The target is a nucleotidyltransferase domain-containing protein from Desulfurococcaceae.
Target sequence: MEKLELLKRWREFSLIVAKAAKEILRDSLKAVYVVGSIAEGKATVYSDIDIAIVVNSIELKNIDVAIDIKLKAEELGLPINTPLDIKIITEDEFRKYLGKIYRKAIEIQIDGKQQLSEHL
Starting design, an antibody Fv with each chain numbered sequentially from its first residue: VH: EVQLVESGGGLVQPGGSLRLSCAASGLPVSGSWLRWVRQAPGKGLEWVSLIDLNGSIDYADSVKGRFIISRHNSKNILYLQMNSLRAEDTAVYFCARWFPFRGGGVWGQGTAVTVSA VL: DIQLTQSPSFLSASVGDRVTITCRASQGIIKRLAWYQQKPGRAPKLLIYAAYYLKSGVPSRFSGSGSGTVFTLTISSLQPEDFATYYCQQSYDNSSTFGQGTKLEIK

Predicted complex (target, then binder):
């Protein structure tokens, strides 16, 4: 039940993660998407908030970068027990995954507006 | 995995110059947070200079205007050009892969610099 | 600059002992504190980051705690390989200040 309450707030939490990603990656950040079961509208109590962080360089595909983004997000108010899965991918990989393992993707807008977008 | 190897240390007279190199493997210098940290004999650790993933650079006050951090992306090397060397610059110099919240997760073995008349 | 003061500066202990090292920051640094182990002639080795996250491959007998201005490193049961100098380091600003170190010696 507590995990379900956290999952209901996925829009709020994904925005925090996107802001953290922008602070860490600056101009190397291209986009942030929610993917997986939340994006598909099929979330359960066992789901995670799956976030794809799209970067301009394969050199930034690094679990250490993902860890620092999560740590920054926690400073910005993300609860430590948030069921979160962060993947860093390139623009080419996102294009390849869209319509396949990323059946839907919801883009997170950092400029103060949350907008739903689908890329298929 | 990630490996960093420093070179270029040695004995130099005060006022002299020396260029240190840090050869990286398993990570590209062009998209990484990297730092130089030094340790004088029998003393603690002191940060020297940094370059972030976007190429922004900063220096400790004690070396500002004398030391220049740079990188050669195709060779995958981080450099520290040390000019106007002083006796107090005598130290082992380490390069390290650095992350904003976690500090130095990977370090080189260090290269020794001695500034002595 | 953010100053970090470690206590004690020297610690003598026996294998099997529980030891605690304290790091005090001159201002709040949230949880942006790391702990390093350094043996003579070697580079520092990261043990703990963000006050309490254990670096992969570090034995579970090491733990960290604290936030704000006071932080601790604890070794629950000292092993022969743990005799070294320990440093705290803040990652709150670019100056990335280190503590003066704590030398842990075998008794």
């Amino acid at each position: 039940m507590e995990k379900l309450e956290l999952l209901k707030r996925w829009r709020e939490f994904s925005l925090i993660v996107a802001k953290a990603a922008k602070e860490i990656l600056r101009d190397s950040l291209k986009a942030v998407y929610v993917v997986g079961s939340i994006a598909e509208g099929k979330a359960t109590v066992y789901s995670d908030i799956d976030i794809a962080i799209v970067v301009n360089s394969i050199e930034l595909k690094n679990i250490d970068v993902a860890i620092d983004i999560k740590l920054k997000a926690e400073e910005l108010g993300l609860p430590i027990n948030t069921p979160l899965d962060i993947k860093i991918i390139t623009e080419d990989e996102f294009r390849k995954y869209l319509g396949k393992i990323y059946r839907k993707a919801i883009e997170i807008q950092i400029d103060g507006k949350q907008q739903l977008s689908e890329h298929l | 995995e990630v490996q960093l190897v420093e070179s270029g240390g040695g004995l130099v007279q005060p006022g002299g110059s020396l260029r240190l190199s840090c050869a990286a493997s398993g990570l590209p210098v062009s998209g990484s947070w990297l730092r130089w940290v030094r340790q004088a004999p029998g003393k603690g650790l002191e940060w020297v200079s940094l370059i972030d993933l976007n190429g922004s650079i900063d220096y400790a006050d004690s070396v500002k205007g004398r030391f220049i951090i740079s990188r050669h992306n195709s060779k995958n090397i981080l450099y520290l050009q040390m000019n106007s060397l002083r006796a107090e610059d005598t130290a082992v110099y380490f390069c390290a892969r650095w992350f904003p919240f976690r500090g130095g997760g990977v370090w080189g073995q260090g290269t020794a610099v001695t500034v002595s008349a | 600059d953010i100053q970090l003061t470690q206590s004690p500066s020297f610690l003598s202990a026996s294998v099997g002992d529980r030891v605690t090292i304290t790091c005090r920051a001159s201002q709040g640094i949230i949880k942006r504190l790391a702990w390093y182990q350094q043996k003579p002639g070697r580079a520092p080795k990261l043990l703990i980051y963000a006050a309490y996250y254990l670096k992969s491959g570090v034995p579970s007998r090491f733990s960290g705690s604290g936030s704000g201005t006071v932080f601790t490193l604890t070794i629950s049961s000292l092993q022969p390989e743990d005799f070294a100098t320990y440093y705290c380091q803040q990652s709150y600003d670019n100056s990335s200040t280190f503590g003066q170190g704590t030398k842990l010696e075998i008794k």
Everything below is computed, not measured: a model predicts each complex, and its scoring of that predicted interface supplies the change in binding.

Q: The starting design is the first incumbent. Its light-chain CDR1 carries Ile30, a nonpolar residue. What does the mutation to histidine, light-chain I30H, do?

A: Predicted affinity is about the same, so the incumbent stays. Light-chain Ile30 only grazes the target's Glu75. His30 sits more firmly against that glutamate and adds a hydrogen bond to it. The contacts look richer, yet the prediction does not move, and nothing in them explains why. A new hydrogen bond is not a guarantee of a better design.

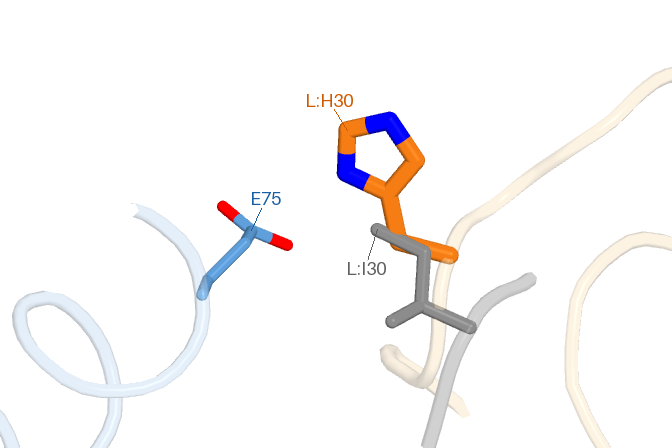
Light-chain I30H beside the target's Glu75, with the old side chain in gray, the new one in orange and the target in blue. Here and below, any dashes link polar atoms that lie close in one sampled model; the discussion ignores those that don't recur across predictions.

Q: Heavy-chain Asp52 lies in CDR2. What happens when this small, negatively charged residue becomes a large, uncharged aromatic one, in the mutation D52Y?

A: Predicted affinity is far lower, and the incumbent keeps its aspartate. Heavy-chain Asp52 forms a salt bridge with the target's Arg26. For the mutant, the model does not settle on a reliable placement, so no contacts can be read for Tyr52. A likely contributor is that tyrosine has no negative charge to offer the arginine.

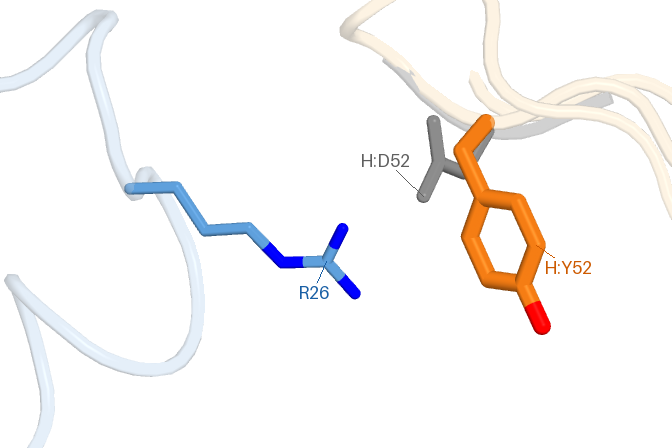
Heavy-chain D52Y near the target's Arg26, with the mutant laid onto the incumbent's pose.

Q: Heavy-chain Arg102, in CDR3, faces an acidic stretch of the target. What does the mutation R102I do, trading a long positive side chain for a compact nonpolar one?

A: Predicted affinity is higher, and the mutant becomes the incumbent. Arg102 has plenty to lose: salt bridges with the target's Asp64 and Asp68, a side-chain hydrogen bond to the backbone of Asp64, and contact with Asp64, Ile67 and Leu71. Ile102 keeps its contact with Asp64 and Ile67, and its own backbone hydrogen-bonds to Asp68.

The neighbors shift too. Heavy-chain Phe99 trades Asp68 for Val65, the backbone of heavy-chain Phe101 hydrogen-bonds to Asp68, and light-chain Lys55 forms a salt bridge with Asp64. On the other side of the ledger, heavy-chain Asp52 loses its salt bridge with Arg26, and heavy-chain Asn54 loses its hydrogen bond to Ser28. A plausible reading is that a nonpolar side chain suits the ground beside Ile67, while Lys55 now answers some of the acidic charge. The gain also shows that losing the Asp52 salt bridge need not be costly in itself.

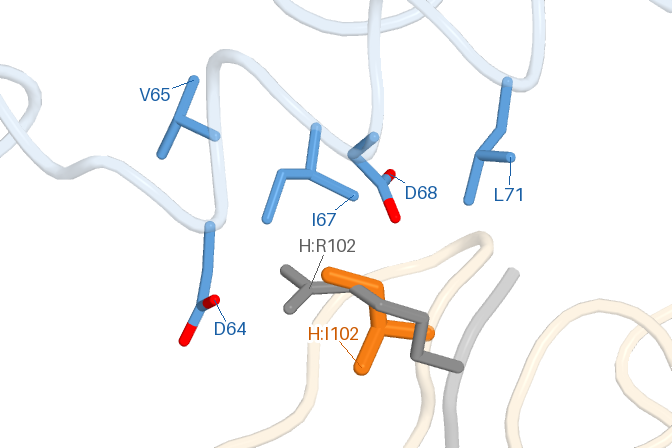
Heavy-chain R102I among the target's Asp64, Val65, Ile67, Asp68 and Leu71.

Q: Next to Ile102 in heavy-chain CDR3 is Phe101, large and aromatic. What does the mutation F101D do?

A: The mutant falls well behind: predicted affinity is far lower, and the incumbent stands. Heavy-chain Phe101 covers a broad patch made of the target's Asp68, Leu71, Lys72 and Glu75, and its backbone hydrogen-bonds to Asp68. With Asp101 the model gives no dependable pose, so its contacts are unknown. The probable problem is chemical: aspartate is too small and polar to replace the ring against Leu71, and its negative charge is unwelcome near Asp68 and Glu75.

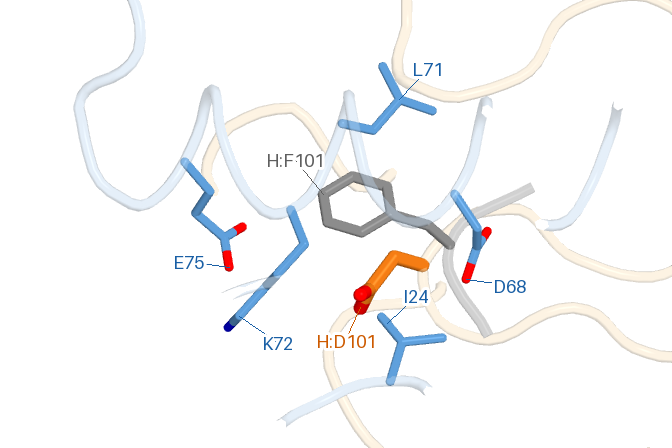
Heavy-chain F101D near the target's Ile24, Asp68, Leu71, Lys72 and Glu75, with the mutant laid onto the incumbent's pose.

Q: Heavy-chain Leu53 sits in CDR2, one position after Asp52. How does the mutant fare when this nonpolar residue turns acidic, through the mutation L53D?

A: Here predicted affinity is far lower, and the mutation is not carried forward. Heavy-chain Leu53 rests on two of the target's leucines, Leu25 and Leu60. Asp53 makes only slight contact with Ile24, Leu25 and Arg26, and loses Leu60. Heavy-chain Asp52 regains its salt bridge with Arg26, but that does not rescue the mutant. The inference is simple: a charged side chain is a poor partner for a nonpolar surface.

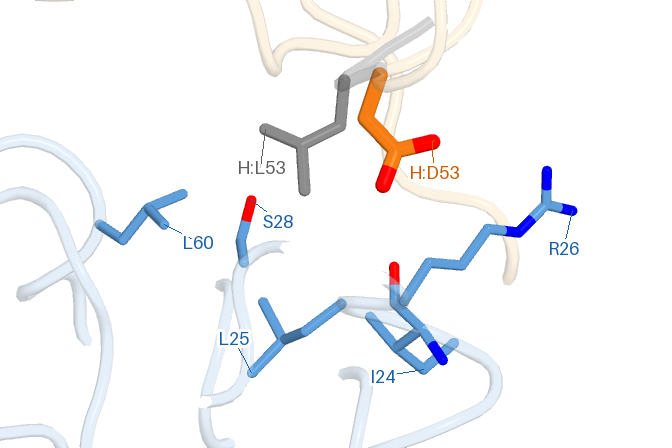
Heavy-chain L53D near the target's Ile24, Leu25, Arg26, Ser28 and Leu60.

Q: Two neighbors in heavy-chain CDR3 change together in F99Y/P100L. Phenylalanine gains a hydroxyl group, and proline gives way to leucine. What is the result?

A: Predicted affinity is essentially unchanged, and the incumbent remains. Heavy-chain Phe99 lies against the target's Asp64 and Val65, and Tyr99 does the same. Heavy-chain Pro100 touches Ile24 and Asp68; Leu100 still touches Ile24, while its backbone hydrogen-bonds to Asp68. The result fits the fact that Tyr99 keeps the aromatic ring and Leu100 stays nonpolar. Because the mutations come as a pair, small opposing effects could be hidden.

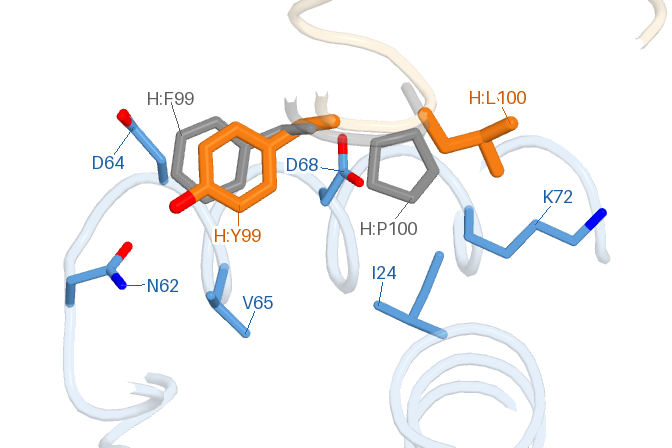
Heavy-chain F99Y/P100L near the target's Ile24, Asn62, Asp64, Val65, Asp68 and Lys72.

Q: Heavy-chain Leu27 is in CDR1. What does the mutation L27N do, swapping a nonpolar side chain for a polar one of similar size?

A: Almost nothing: predicted affinity is about the same, and the incumbent is kept. Heavy-chain Leu27 has only marginal contact with the target's Glu59, and so does Asn27. A residue with so little contact probably has little influence on binding, whichever side chain it carries.

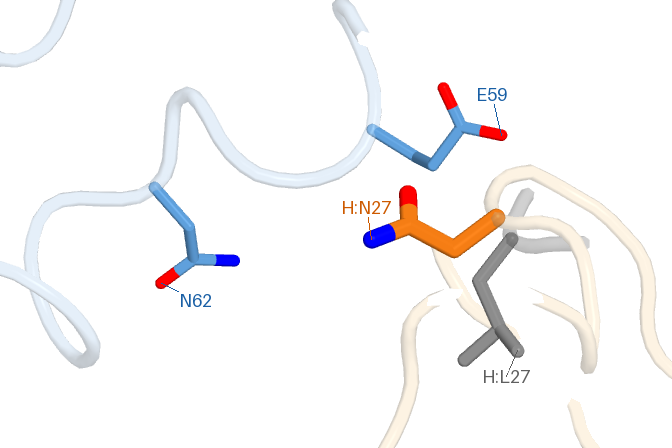
Heavy-chain L27N near the target's Glu59 and Asn62.

Q: Heavy-chain Asn54, in CDR2, is near a positively charged target residue. What does the mutation N54D bring, adding a negative charge at almost the same size?

A: It brings a new salt bridge but no clear gain, since predicted affinity is about the same. The incumbent therefore keeps Asn54, which lies against the target's Arg26. Asp54 pairs with that same arginine through its charge. One possible reason for the flat result is that the benefit of pairing charges is offset by the cost of stripping water from them.

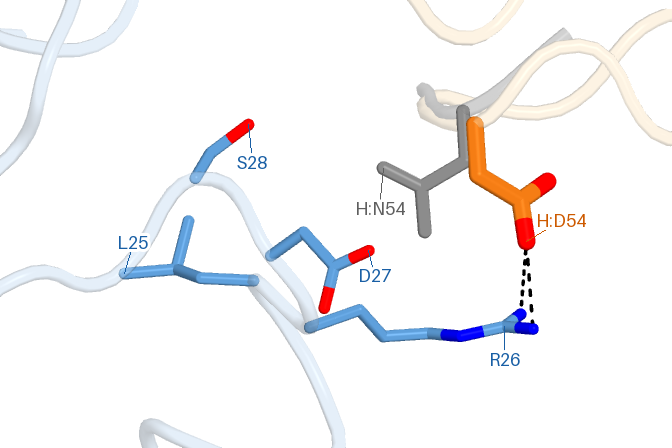
Heavy-chain N54D near the target's Leu25, Arg26, Asp27 and Ser28.

Q: Light-chain Lys55, in CDR2, is the residue that picked up a salt bridge when Ile102 came in. What if it loses its charge, in the mutation K55Y?

A: The prediction hardly responds; predicted affinity is about the same, and Lys55 stays in the incumbent. The light-chain lysine's salt bridge with the target's Asp64 is replaced by a hydrogen bond from Tyr55 to the same residue. Both side chains can offer an acid a polar partner, which may be why either is accepted here.

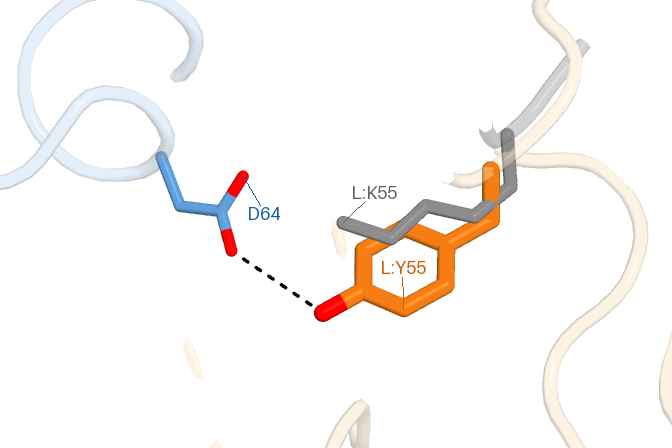
Light-chain K55Y beside the target's Asp64.

Q: The next mutant changes both chains: heavy-chain G31Y in CDR1, and light-chain I30K in CDR1. Glycine becomes a large aromatic residue, and isoleucine a positively charged one. How does the pair do?

A: Predicted affinity is higher, and both mutations enter the incumbent. Heavy-chain Gly31 has only a faint contact with the target's Leu60, whereas Tyr31 spreads over Ser57, Glu59 and Leu60. On the light chain, Ile30 already lies against Glu75 in this incumbent, and Lys30 does likewise, with no salt bridge seen. The visible new contact is thus on the heavy chain, and a large aromatic side chain filling space that glycine leaves empty is a reasonable explanation. Still, the mutations are tested only together, so neither can claim the gain.

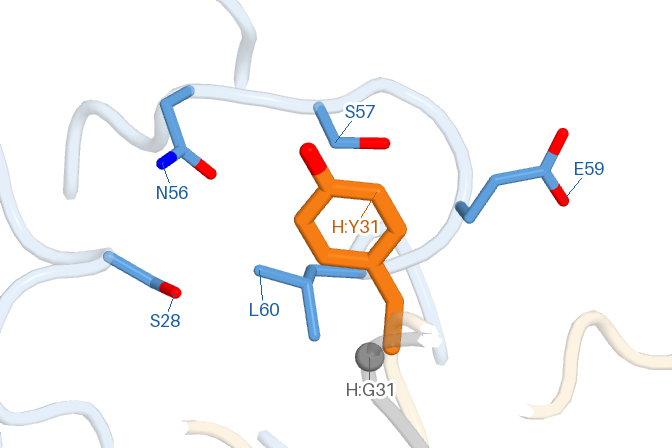
Heavy-chain G31Y, one half of the pair, near the target's Ser28, Asn56, Ser57, Glu59 and Leu60.

Q: Heavy-chain Pro100 returns, this time alone. What does the mutation P100S do in CDR3, where a small polar residue replaces the rigid proline?

A: Predicted affinity stays about level, and the incumbent keeps its proline. Heavy-chain Pro100 touches the target's Ile24 and Asp68. Ser100 gives up Ile24, but its backbone hydrogen-bonds to Asp68. The lost nonpolar contact and the gained polar one may roughly cancel. Together with the earlier leucine pair, this suggests a tolerant position.

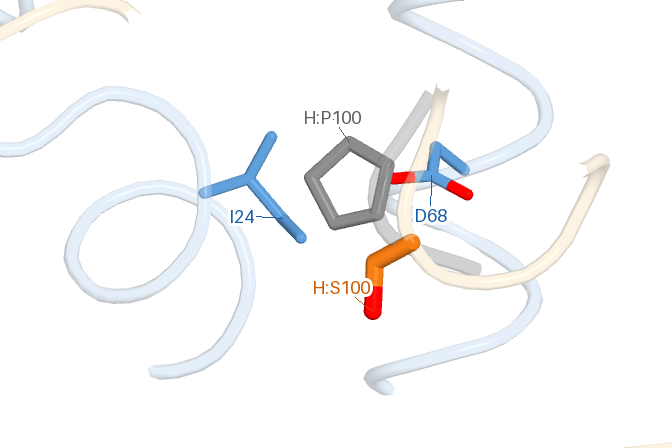
Heavy-chain P100S near the target's Ile24 and Asp68.

Q: Another mutant spans both chains: heavy-chain P28G in CDR1, and light-chain Y49L in the framework. Both residues become smaller. What follows?

A: No real change follows; predicted affinity is about the same, and the incumbent holds. Heavy-chain Pro28 lies against the target's Glu59, while Gly28 uses its backbone to hydrogen-bond to that residue. Light-chain Tyr49 rests on Ile67 and Leu71, and Leu49 keeps only a light touch on both. Leucine is smaller than tyrosine but still nonpolar, which may soften the loss. One mutation could also be masking the other.

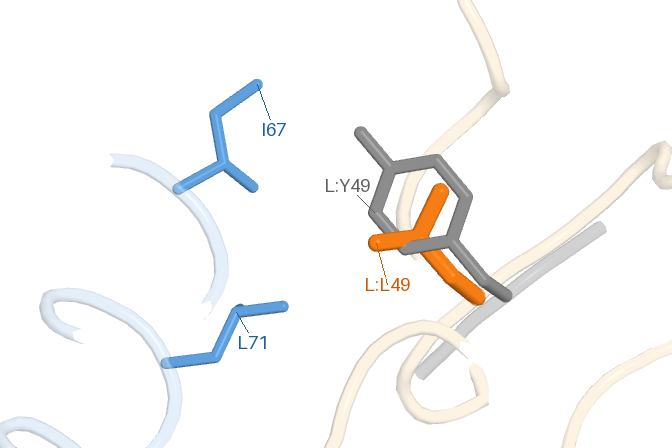
Light-chain Y49L, one half of the pair, near the target's Ile67 and Leu71.

Q: Light-chain Lys31 is in CDR1, beside the newly installed Lys30. What does the mutation K31L do when it removes the positive charge?

A: Predicted affinity is again about the same, and the incumbent does not change. Light-chain Lys31 merely brushes the target's Ile80, and Leu31 has no lasting contact at all. With so little contact to begin with, there is probably little to lose.

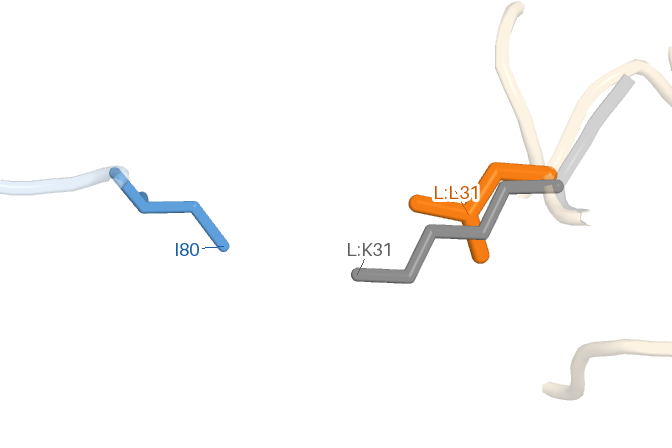
Light-chain K31L near the target's Ile80.

Q: Two light-chain CDR2 residues change at once in A50L/Y53R. Alanine becomes bulkier, and tyrosine becomes a long, positively charged arginine. What is the effect?

A: Predicted affinity is far lower, so the incumbent retains Ala50 and Tyr53. The direct contacts do not foretell this. Leu50 still lies against the target's Leu71, as Ala50 does, and Arg53 keeps Leu71 while adding a salt bridge with Glu74. The losses are nearby: light-chain Lys30 leaves Glu75, and light-chain Tyr49 leaves Ile67. The larger side chains may disturb their neighbors, but the pair does not show which mutation is responsible.

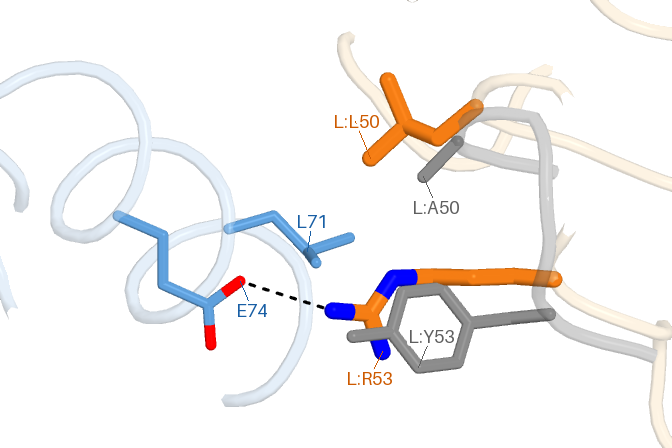
Light-chain A50L/Y53R near the target's Leu71 and Glu74.

Q: Heavy-chain Pro28, in CDR1, is now changed on its own. What does the mutation P28S do, putting a small polar residue in proline's place?

A: Predicted affinity is higher, and Ser28 joins the incumbent. The listed contacts do not account for it, because heavy-chain Pro28 and Ser28 both lie against the target's Glu59. Serine's polarity may suit the charged glutamate better, but that is only a guess.

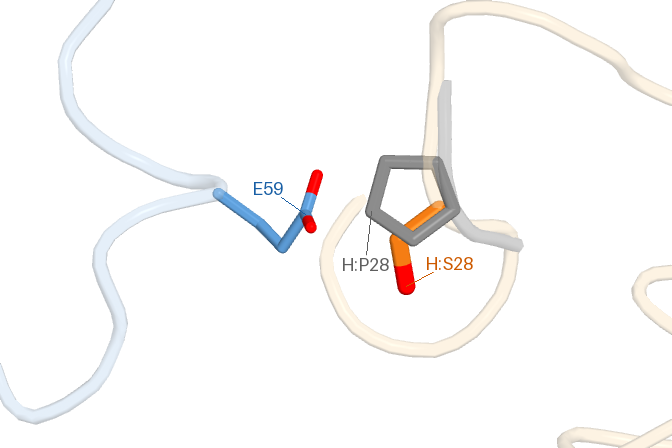
Heavy-chain P28S beside the target's Glu59.

Q: Light-chain CDR1 changes at two adjacent positions in K31S/R32Y, which removes two positive charges. How does this mutant compare?

A: It compares poorly: predicted affinity is lower, and the incumbent is retained. Light-chain Arg32 forms a salt bridge with the target's Glu75, although it also sits close to the like-charged Lys72. Tyr32 lies against Glu75, and its side chain hydrogen-bonds to the backbone of Leu71 and Glu75. Ser31 has no steady contact.

Elsewhere, heavy-chain Phe99 reaches Asp68 and heavy-chain Phe101 reaches Ile24, but light-chain Lys30 loses Glu75 and light-chain Tyr53 loses Leu71. Losing the positive charge opposite Glu75 is a likely part of the cost. K31L alone changes little, which points toward position 32 without proving it.

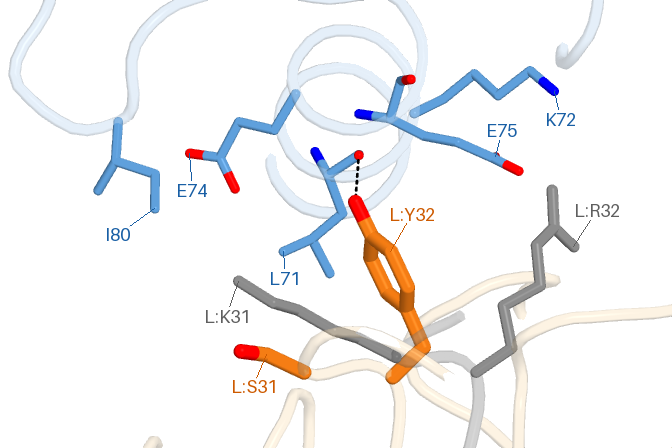
Light-chain K31S/R32Y near the target's Leu71, Lys72, Glu74, Glu75 and Ile80.

Q: Which design stands at the end?

A: The last incumbent is the best overall, and its predicted affinity is far higher than that of the starting design. It carries heavy-chain P28S/G31Y/R102I and light-chain I30K.
Final design: VH: EVQLVESGGGLVQPGGSLRLSCAASGLSVSYSWLRWVRQAPGKGLEWVSLIDLNGSIDYADSVKGRFIISRHNSKNILYLQMNSLRAEDTAVYFCARWFPFIGGGVWGQGTAVTVSA VL: DIQLTQSPSFLSASVGDRVTITCRASQGIKKRLAWYQQKPGRAPKLLIYAAYYLKSGVPSRFSGSGSGTVFTLTISSLQPEDFATYYCQQSYDNSSTFGQGTKLEIK

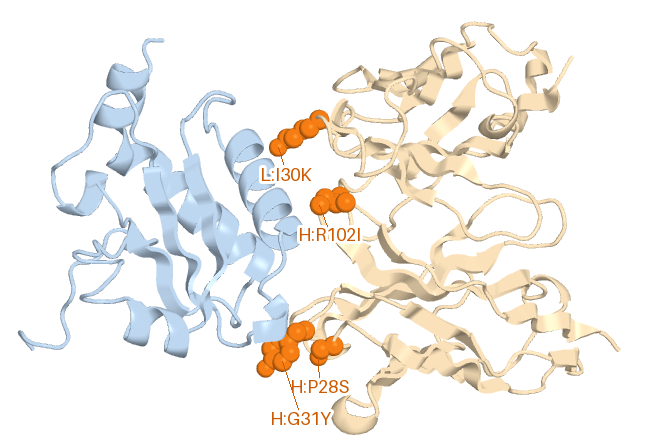
The whole final complex, with the target in pale blue, the binder in pale orange and the side chains that differ from the start as orange spheres.

Q: What does this target want from a binder?

A: The predictions favor nonpolar and aromatic side chains at the center of the heavy chain's contact. Leu53 belongs against the target's Leu25 and Leu60, and Phe101 against the patch around Leu71; aspartate at either position is strongly disfavored. Position 102 prefers isoleucine to arginine, even beside acids. Position 99 appears to accept either phenylalanine or tyrosine, though tyrosine is tried only alongside P100L. At the edge near Glu59, Ser28 is favored over proline, and Tyr31 looks useful, with the credit shared with light-chain Lys30.

Charge helps in selected places. Light-chain Arg32 probably earns its place opposite Glu75, and light-chain position 55 needs a partner for Asp64, which lysine or tyrosine can supply. Heavy-chain Asp52 is best left alone, at least where tyrosine is the alternative, though its salt bridge with Arg26 is not always present in good designs. Light-chain Ala50 and Tyr53 are also safer kept, since changing both is costly.

Heavy-chain positions 27, 54 and 100 and light-chain position 31 tolerate the single mutations tried, so they offer little leverage. The thing to avoid is judging a mutation by its new polar contacts alone: several mutants gain a salt bridge or hydrogen bond, yet their predicted affinity is no higher.